Client: The target is a phosphoribosyltransferase domain-containing protein from Carboxydothermus: MYFKNREDAGRVCSAKLWNEGIVGDVVTAIPRGGAVVAAPIAKKLKLPLKLILPKKIGAPHNEEVALGAVTADGSLALNEEFIRLLGISPEILEKQIKKAQRKIKEMQSIYNIDNINYDYTNKNVLLVDDGLATGFTVLAAGLSLIKQGAKSITVVVPVASTEAINLLKNNGFAVFSLIVPEDFYAVGQFYEDFRPVEKEEVLTLLAKNYSG

The starting minibinder is: GIKVRVTVERIRNGDEKEIVIELNVDDISRLRRVLMMLLRMLRDGDDDDDDDDRRIRFRGLRITPPEGASPEVRREARRIEAEMQEQMERLNRQ

Predicted structure:
């Protein structure tokens, strides 16, 4: 199955969640692509739309290789296998975590505080991204939401690898995915249009989705 | 273990940089999964304020079994190498 674009994928997710009776209190998206998928879900289910900002922790010298992900509150999901395979010392890892956290603070200044602030105490959260390649950004986000008092996390994506699904389920999260292809190498494989989402597009989308 | 070398070109704002990633995988049974995860990491988009025109192009893959590896391990490594090279070419065309 191929999705036309993220908005289309989000509409398909929203219809299926509705038909299966999957409920929540809030739709929380990982920008930028996850916000586009999340918007039709929040609209269909009549739920507030909020953001959470995990950031990948890059390997030193090879920042494109992710050691894991972290959130502003320090919630941490580490790819222990790759940390070991790359020989990353604890000292270097801590340096890379702090670097990622500084980037999160810069990202936070882009978005309105009302799009990020939310009282997650006892809330059932629908945590949305545009796909689960490795799962570490979503895992870090989910751990942060639990730390903030969330009652449950249901991850909602149009496409996921089996490995990412297993990672999230092993950490106590429910996972909803429209497709789980065997030959998964990149999220963009499953979209006809997967152009980069600009931050201005997310801001416009959030302004149009009145959080209720 | 089984040595893996992946060469990629990162293109960012018109600038090209070659990146070499070297891994040592301790078991042939894990090799395919580790490589799939690595490809996913490299092609997975992320929110990054200074990443306006960032693109990854795969340039090479070399898998070298240890000196004493059985013929079966060597054959499987070659099969995985060919499979991943094909996937890297497909990803480059996207």
């Amino acid at each position: 199955m191929y999705f036309k674009n993220r908005e289309d994928a989000g509409r398909v997710c929203s219809a299926k969640l509705w038909n299966e009776g999957i409920v929540g209190d809030v739709v929380t998206a990982i920008p930028r692509g996850g916000a586009v998928v999340a918007a039709p879900i929040a609209k269909k289910l009549k739920l507030p739309l909020k953001l959470i900002l995990p950031k990948k922790i890059g390997a030193p010298h090879n920042e494109e290789v992710a050691l894991g992900a972290v959130t502003a509150d320090g919630s941490l999901a580490l790819n222990e296998e790759f940390i070991r395979l790359l020989g990353i010392s604890p000292e270097i890892l801590e340096k890379q975590i702090k670097k990622a956290q500084r980037k999160i603070k810069e990202m936070q200044s882009i978005y309105n505080i009302d799009n990020i602030n939310y009282d997650y105490t006892n809330k059932n959260v629908l945590l949305v991204d545009d796909g689960l390649a490795t799962g570490f950004t979503v895992l870090a986000a989910g751990l942060s939401l639990i730390k903030q008092g969330a009652k449950s996390i249901t991850v909602v994506v149009p496409v996921a690898s089996t490995e990412a699904i297993n990672l999230l389920k092993n950490n106590g999260f429910a996972v909803f995915s429209l497709i789980v292809p065997e030959d998964f190498y990149a999220v963009g494989q499953f979209y006809e249009d997967f152009r980069p989402v600009e931050k201005e597009e997310v801001l416009t989308l959030l302004a149009k989705n009145y959080s209720g | 273990g089984i040595k893996v070398r992946v060469t990629v070109e990162r293109i960012r704002n018109g600038d090209e940089k070659e990146i070499v990633i070297e891994l040592n995988v301790d078991d042939i049974s894990r090799l395919r999964r580790v490589l799939m995860m690595l490809l996913r990491m490299l092609r997975d988009g992320d929110d990054d304020d200074d990443d306006d025109d960032r693109r990854i192009r795969f340039r090479g893959l070399r898998i070298t079994p240890p000196e004493g590896a059985s013929p079966e391990v060597r054959r499987e490594a070659r099969r995985i190498e060919a499979e991943m090279q094909e996937q890297m070419e497909r990803l480059n065309r996207q």

Consultant: All structures and outcomes here come from computed predictions, not measurements.

Client: The first candidate changes two binder loop residues, D to W at position 50 and D to E at position 52. D50 forms a salt bridge with target K103, while D52 has no steady partner. What happens?

Consultant: Predicted affinity is about the same, so the starting design remains the parent sequence. W50 packs against target I110, perhaps offsetting the lost bridge, and E52 stays unengaged.

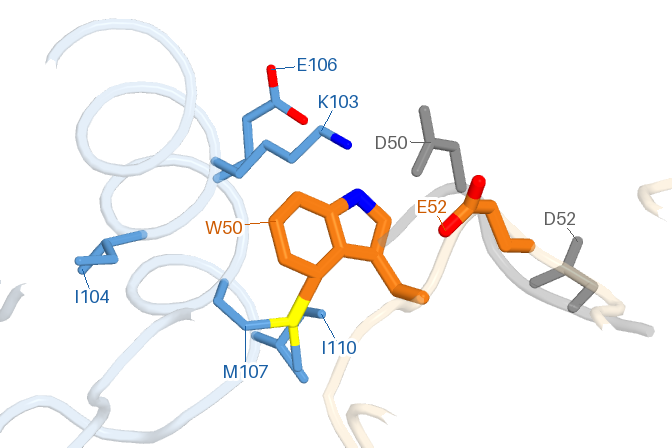
D to W at position 50 and D to E at position 52, with old side chains gray, new ones orange, and target residues, including K103 and I110, blue. In every panel, a dashed line is a polar contact in that particular model; the text follows the consensus of the predictions, so the two can differ.

Client: What about L to R at position 42, in the first helix, and R to M at loop position 54? L42 rests against target E64, and R54 forms a salt bridge with it.

Consultant: Predicted affinity is much lower. The binder shifts, and both new side chains only graze E64. Losing the packing and the charge pair together may unseat it.

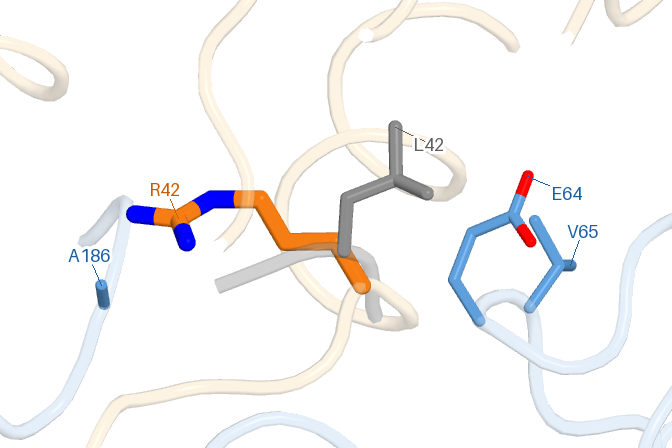
L to R at position 42, with target E64, V65 and A186.

Client: Next come D to R at position 47 and Q to K at position 87, one in each helix. D47 hydrogen-bonds to the backbone of target R32, and Q87 touches target Y185.

Consultant: Predicted binding is essentially unchanged. R47 forms salt bridges with target D129 and D130, and K87 with D183, but binder R40 and M84 lose packing, which may cancel the gain.

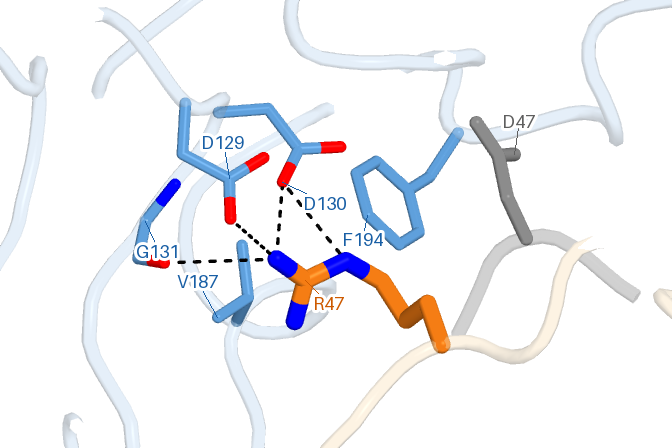
D to R at position 47, with target D129, D130 and F194.

Client: And L to W at position 38 with Q to L at position 87? These helical residues lie against target F82 and Y185, respectively.

Consultant: The pair is predicted to weaken binding greatly. Both keep their partners, but binder V34 loses F82. Tryptophan may crowd that patch, though its effect isn't isolated.

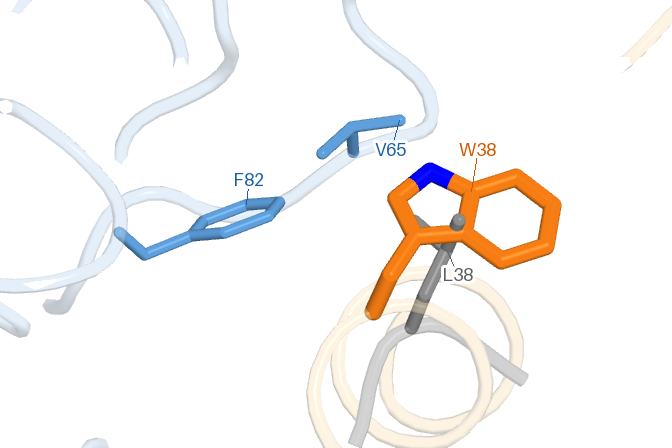
L to W at position 38, with target V65 and F82.

Client: Now the first helix takes M to W at position 36, M to H at 41, D to Q at 44 and D to W at 47. In order, the originals contact target Y185, F82, K56 and R32.

Consultant: Predicted affinity is far lower. W36 and H41 retain their partners, but Q44 lacks the salt bridge to K56, and W47 finds no steady contact. Those lost polar links probably contribute.

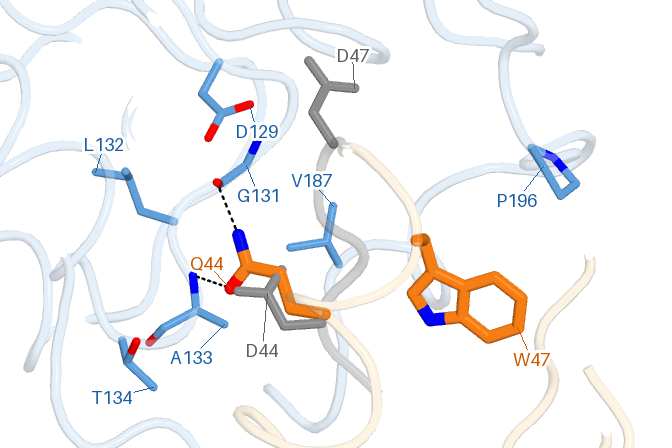
D to W at position 47 and D to Q at position 44, with target D129, A133 and V187.

Client: Suppose L to I at position 39, which touches target Y185, joins three earlier substitutions: D to R at 47, D to W at 50 and D to E at 52. D47 contacts target R32, D50 contacts K103, and D52 is free.

Consultant: Predicted affinity is higher, and this becomes the parent sequence. I39 keeps Y185, while R47 pairs with the target's acidic D129 and D130. W50 lies against target L53, K55, K103 and M107, and binder E52 and D49 both form salt bridges with R32. The earlier substitutions brought no gain in their separate candidates, so they may cooperate, or I39 may matter.

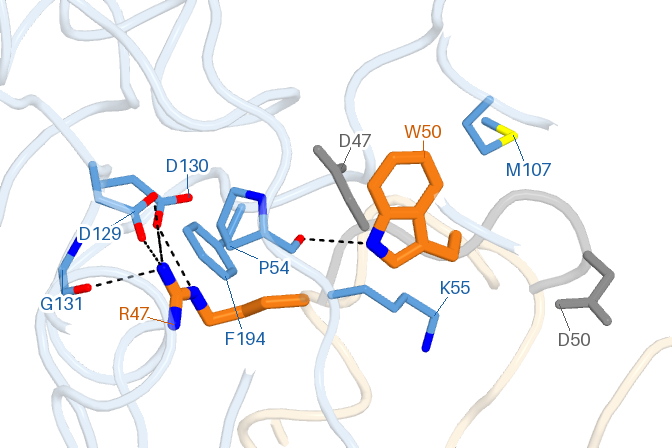
D to R at position 47 and D to W at position 50, with target K55, M107, D129 and D130.

Client: From there, how about N to A at position 24, D to R at 44, R to L at 54 and L to F at 91? On the target, N24 grazes L85, D44 pairs with K56, R54 touches E64, and L91 meets Y185 and Q189.

Consultant: This is predicted to weaken binding sharply. Neither R44 nor F91 holds a contact. Placing a positive charge where aspartate paired with lysine is one plausible cause.

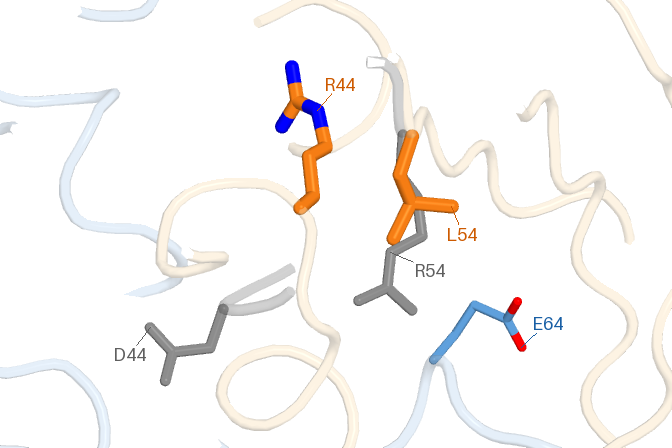
D to R at position 44 and R to L at position 54, with target E64.

Client: Another candidate has R to A at position 33, L to V at 38, R to Y at 43 and R to L at 54. Their current target partners are E163, F82, A186 and E64, respectively.

Consultant: Predicted affinity is lower. Y43 and L54 keep their partners, but A33 cannot form the salt bridge and V38 hardly reaches F82. Either loss could contribute.

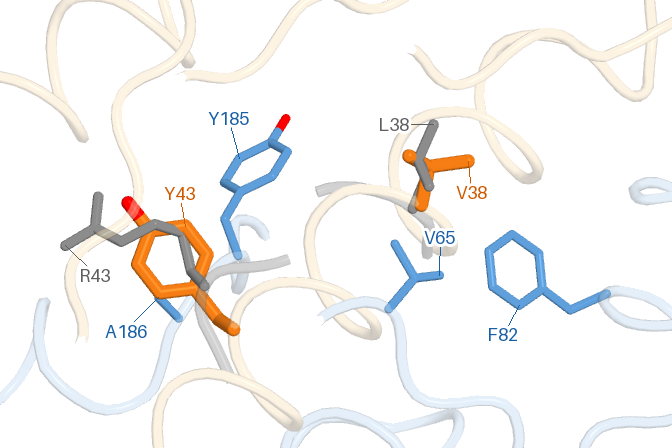
R to Y at position 43 and L to V at position 38, with target F82 and A186.

Client: What of L to A at position 38, against target F82, and Q to E at position 94, the binder's last residue, against target Q189?

Consultant: Together they are predicted to weaken binding. Both contacts persist, so the cause is unclear, though alanine may offer too little nonpolar surface or the added charge may fit poorly.

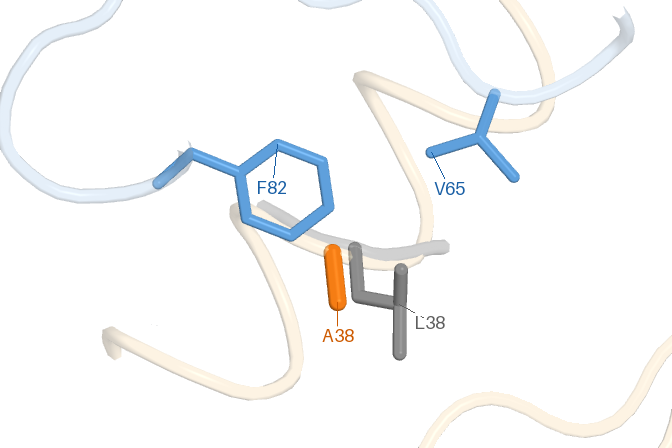
L to A at position 38, with target V65 and F82.

Client: Consider R to A at position 33, V to H at 34, M to G at 37 and R to F at 54. On the target, R33 pairs with E163, V34 touches F82 and L85, M37 touches F82 and T134, and R54 meets E64.

Consultant: The result is much lower predicted affinity. A33 disengages, H34 trades F82 for target E81, and G37 makes scant contact. Glycine removes packing and may also loosen the helix.

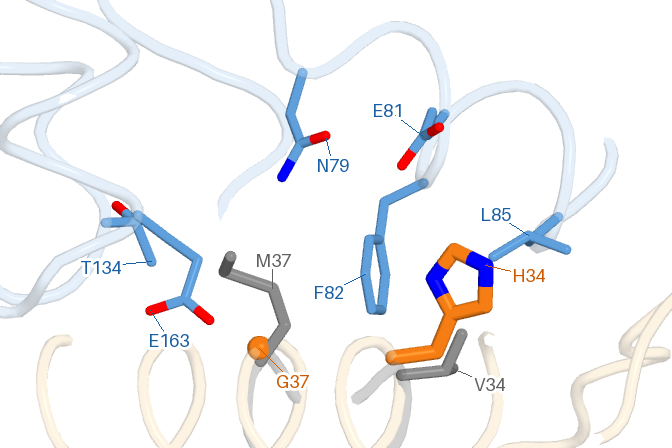
V to H at position 34 and M to G at position 37, with target E81, F82, L85 and T134.

Client: Next are M to I at position 41, R to K at 47, W to D at 50 and E to D at 52. The old residues meet target F82, the D129 and D130 pair, the M107 patch and R32, respectively.

Consultant: Predicted affinity holds level, and the parent sequence stays. K47 preserves both salt bridges, suggesting that either positive side chain serves. I41 adds target V65 and A66, and D50 pairs with target K55, possibly compensating for the lost bridges to R32.

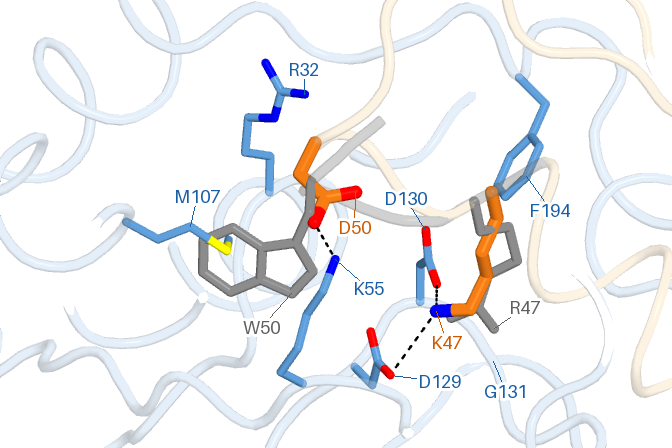
R to K at position 47 and W to D at position 50, with target K55, M107, D129 and D130.

Client: What about I to L at position 19 and L to M at 23, in the second strand, plus M to L at 37 and D to E at 49? On the target, I19 skims N62 and E64, L23 touches L86, M37 meets F82 and T134, and D49 bonds with R32 and Y111.

Consultant: Predicted affinity comes out lower. L19 rests on E64, while M23 and L37 contact F82. E49 still touches R32 but loses the salt bridge, so its extra length may be part of the cost.

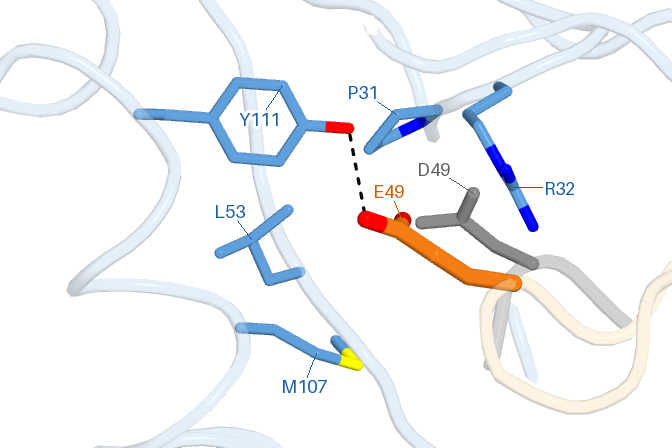
D to E at position 49, with target R32, M107 and Y111.

Client: Then V to W at position 34, I to M at 39, D to L at 49 and W to K at 50? Their target partners include F82, Y185, R32 and M107, in that order.

Consultant: These are predicted to weaken binding substantially. M39 keeps Y185, but W34 leaves F82, L49 only brushes R32, and K50 brings a positive charge close to that arginine. Replacing attraction with repulsion probably hurts.

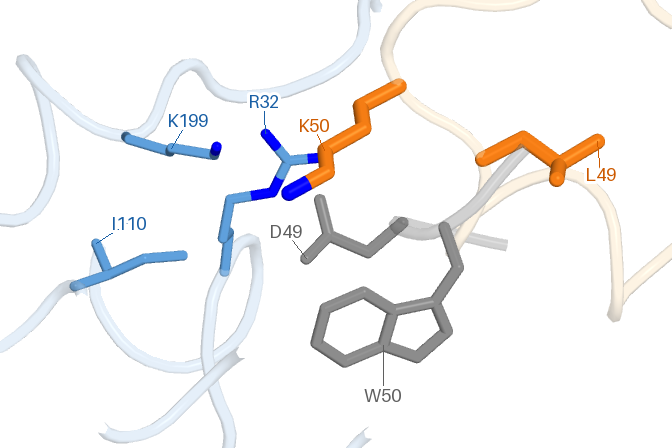
W to K at position 50 and D to L at position 49, with target R32, I110 and K199.

Client: How do I to E at position 21 and L to I at position 42 fare? I21 packs against target V65, and L42 against target E64.

Consultant: They lower predicted affinity. Both new residues touch V65, and E21 hydrogen-bonds to target N62. That bond may not repay the cost of placing a charge against a nonpolar side chain.

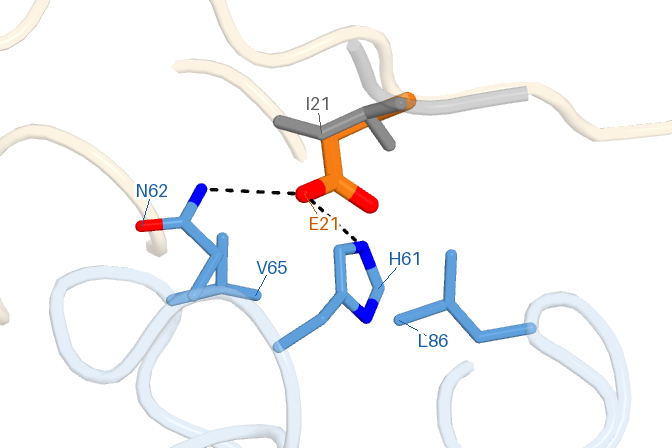
I to E at position 21, with target N62 and V65.

Client: Now take R to H at position 30, M to Q at 37, L to Q at 38 and R to A at 40. On the target, R30 pairs with E81, M37 and L38 touch F82, and R40 bonds with E163 and the F184 backbone while lying against A133 and Y185.

Consultant: Predicted affinity is far lower. H30 and A40 lose the salt bridges, Q37 slips off F82, and Q38 puts a polar group against it. The damage is probably shared.

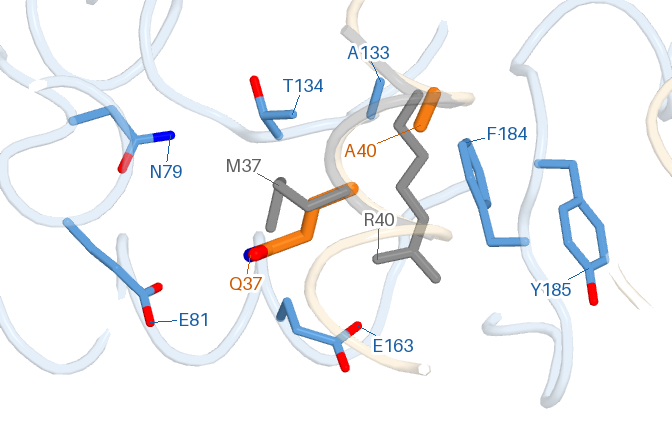
R to A at position 40 and M to Q at position 37, with target T134, E163, F184 and Y185.

Client: And L to V at position 38 with Q to M at position 94, where the old residues touch target F82 and Q189?

Consultant: This is predicted to strengthen binding, and both substitutions enter the parent sequence. V38 keeps F82, M94 covers target G188 as well as Q189, and binder K17 gains bonds to target H61, N62 and E64. Methionine's broader packing may help, but neither substitution appears alone.

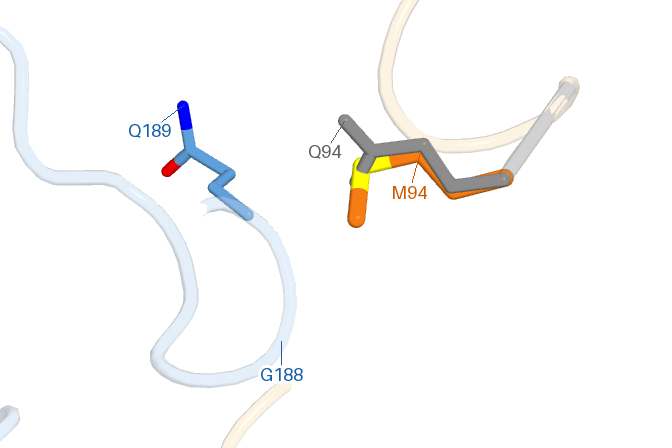
Q to M at position 94, with target G188 and Q189.

Client: What about M to N at position 41 and G to A at position 45? M41 now touches target V65, A66 and F82, while G45 has no steady partner.

Consultant: Predicted affinity scarcely moves, so neither is kept. N41 hydrogen-bonds to the A66 backbone and A45 touches target E64, perhaps balancing the lost V65 contact.

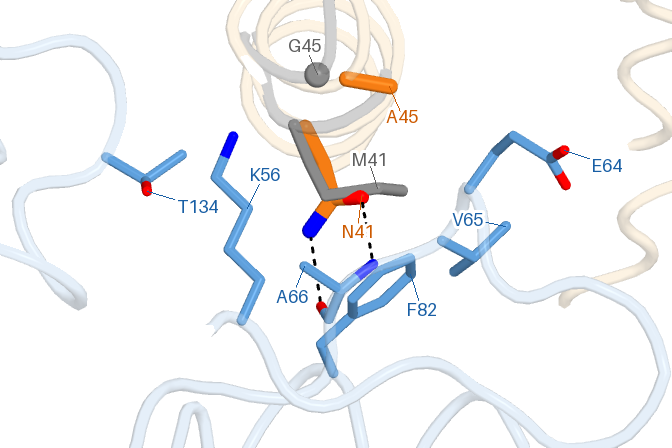
M to N at position 41 and G to A at position 45, with target E64, V65, A66 and F82.

Client: Which design is best overall?

Consultant: The one carrying V38, I39, R47, W50, E52 and M94, with higher predicted affinity than the start: GIKVRVTVERIRNGDEKEIVIELNVDDISRLRRVLMMVIRMLRDGDRDDWDEDRRIRFRGLRITPPEGASPEVRREARRIEAEMQEQMERLNRM

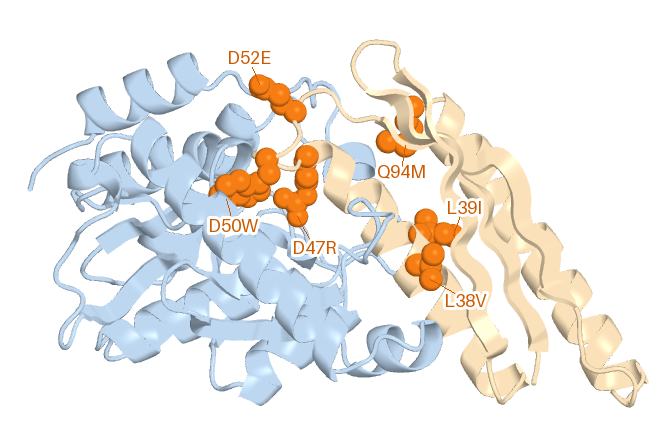
The final complex, with the target pale blue, the binder pale orange and substituted side chains as orange spheres.

Client: What does this target want from a binder?

Consultant: The predictions favor a first helix with modest nonpolar side chains at positions 34, 37 and 38, facing target F82 and L85, and nonpolar ones at 36 and 39, facing target Y185. They also favor matched charges: binder R40 with target E163, D44 with K56, arginine or lysine at 47 with D129 and D130, and D49 with R32. Around these, they favor binder I21 on target V65, R54 near E64, and L91 and M94 by Q189. Binder positions 41, 50 and 52 allow some variety.

Because substitutions come in groups, individual preferences are inferences. Still, the predictions argue against bulky rings at 34 or 38, glycine or glutamine at 37, a charge at 21, a positive residue beside target R32, and removing the salt bridges at 40, 44 or 49 without compensation.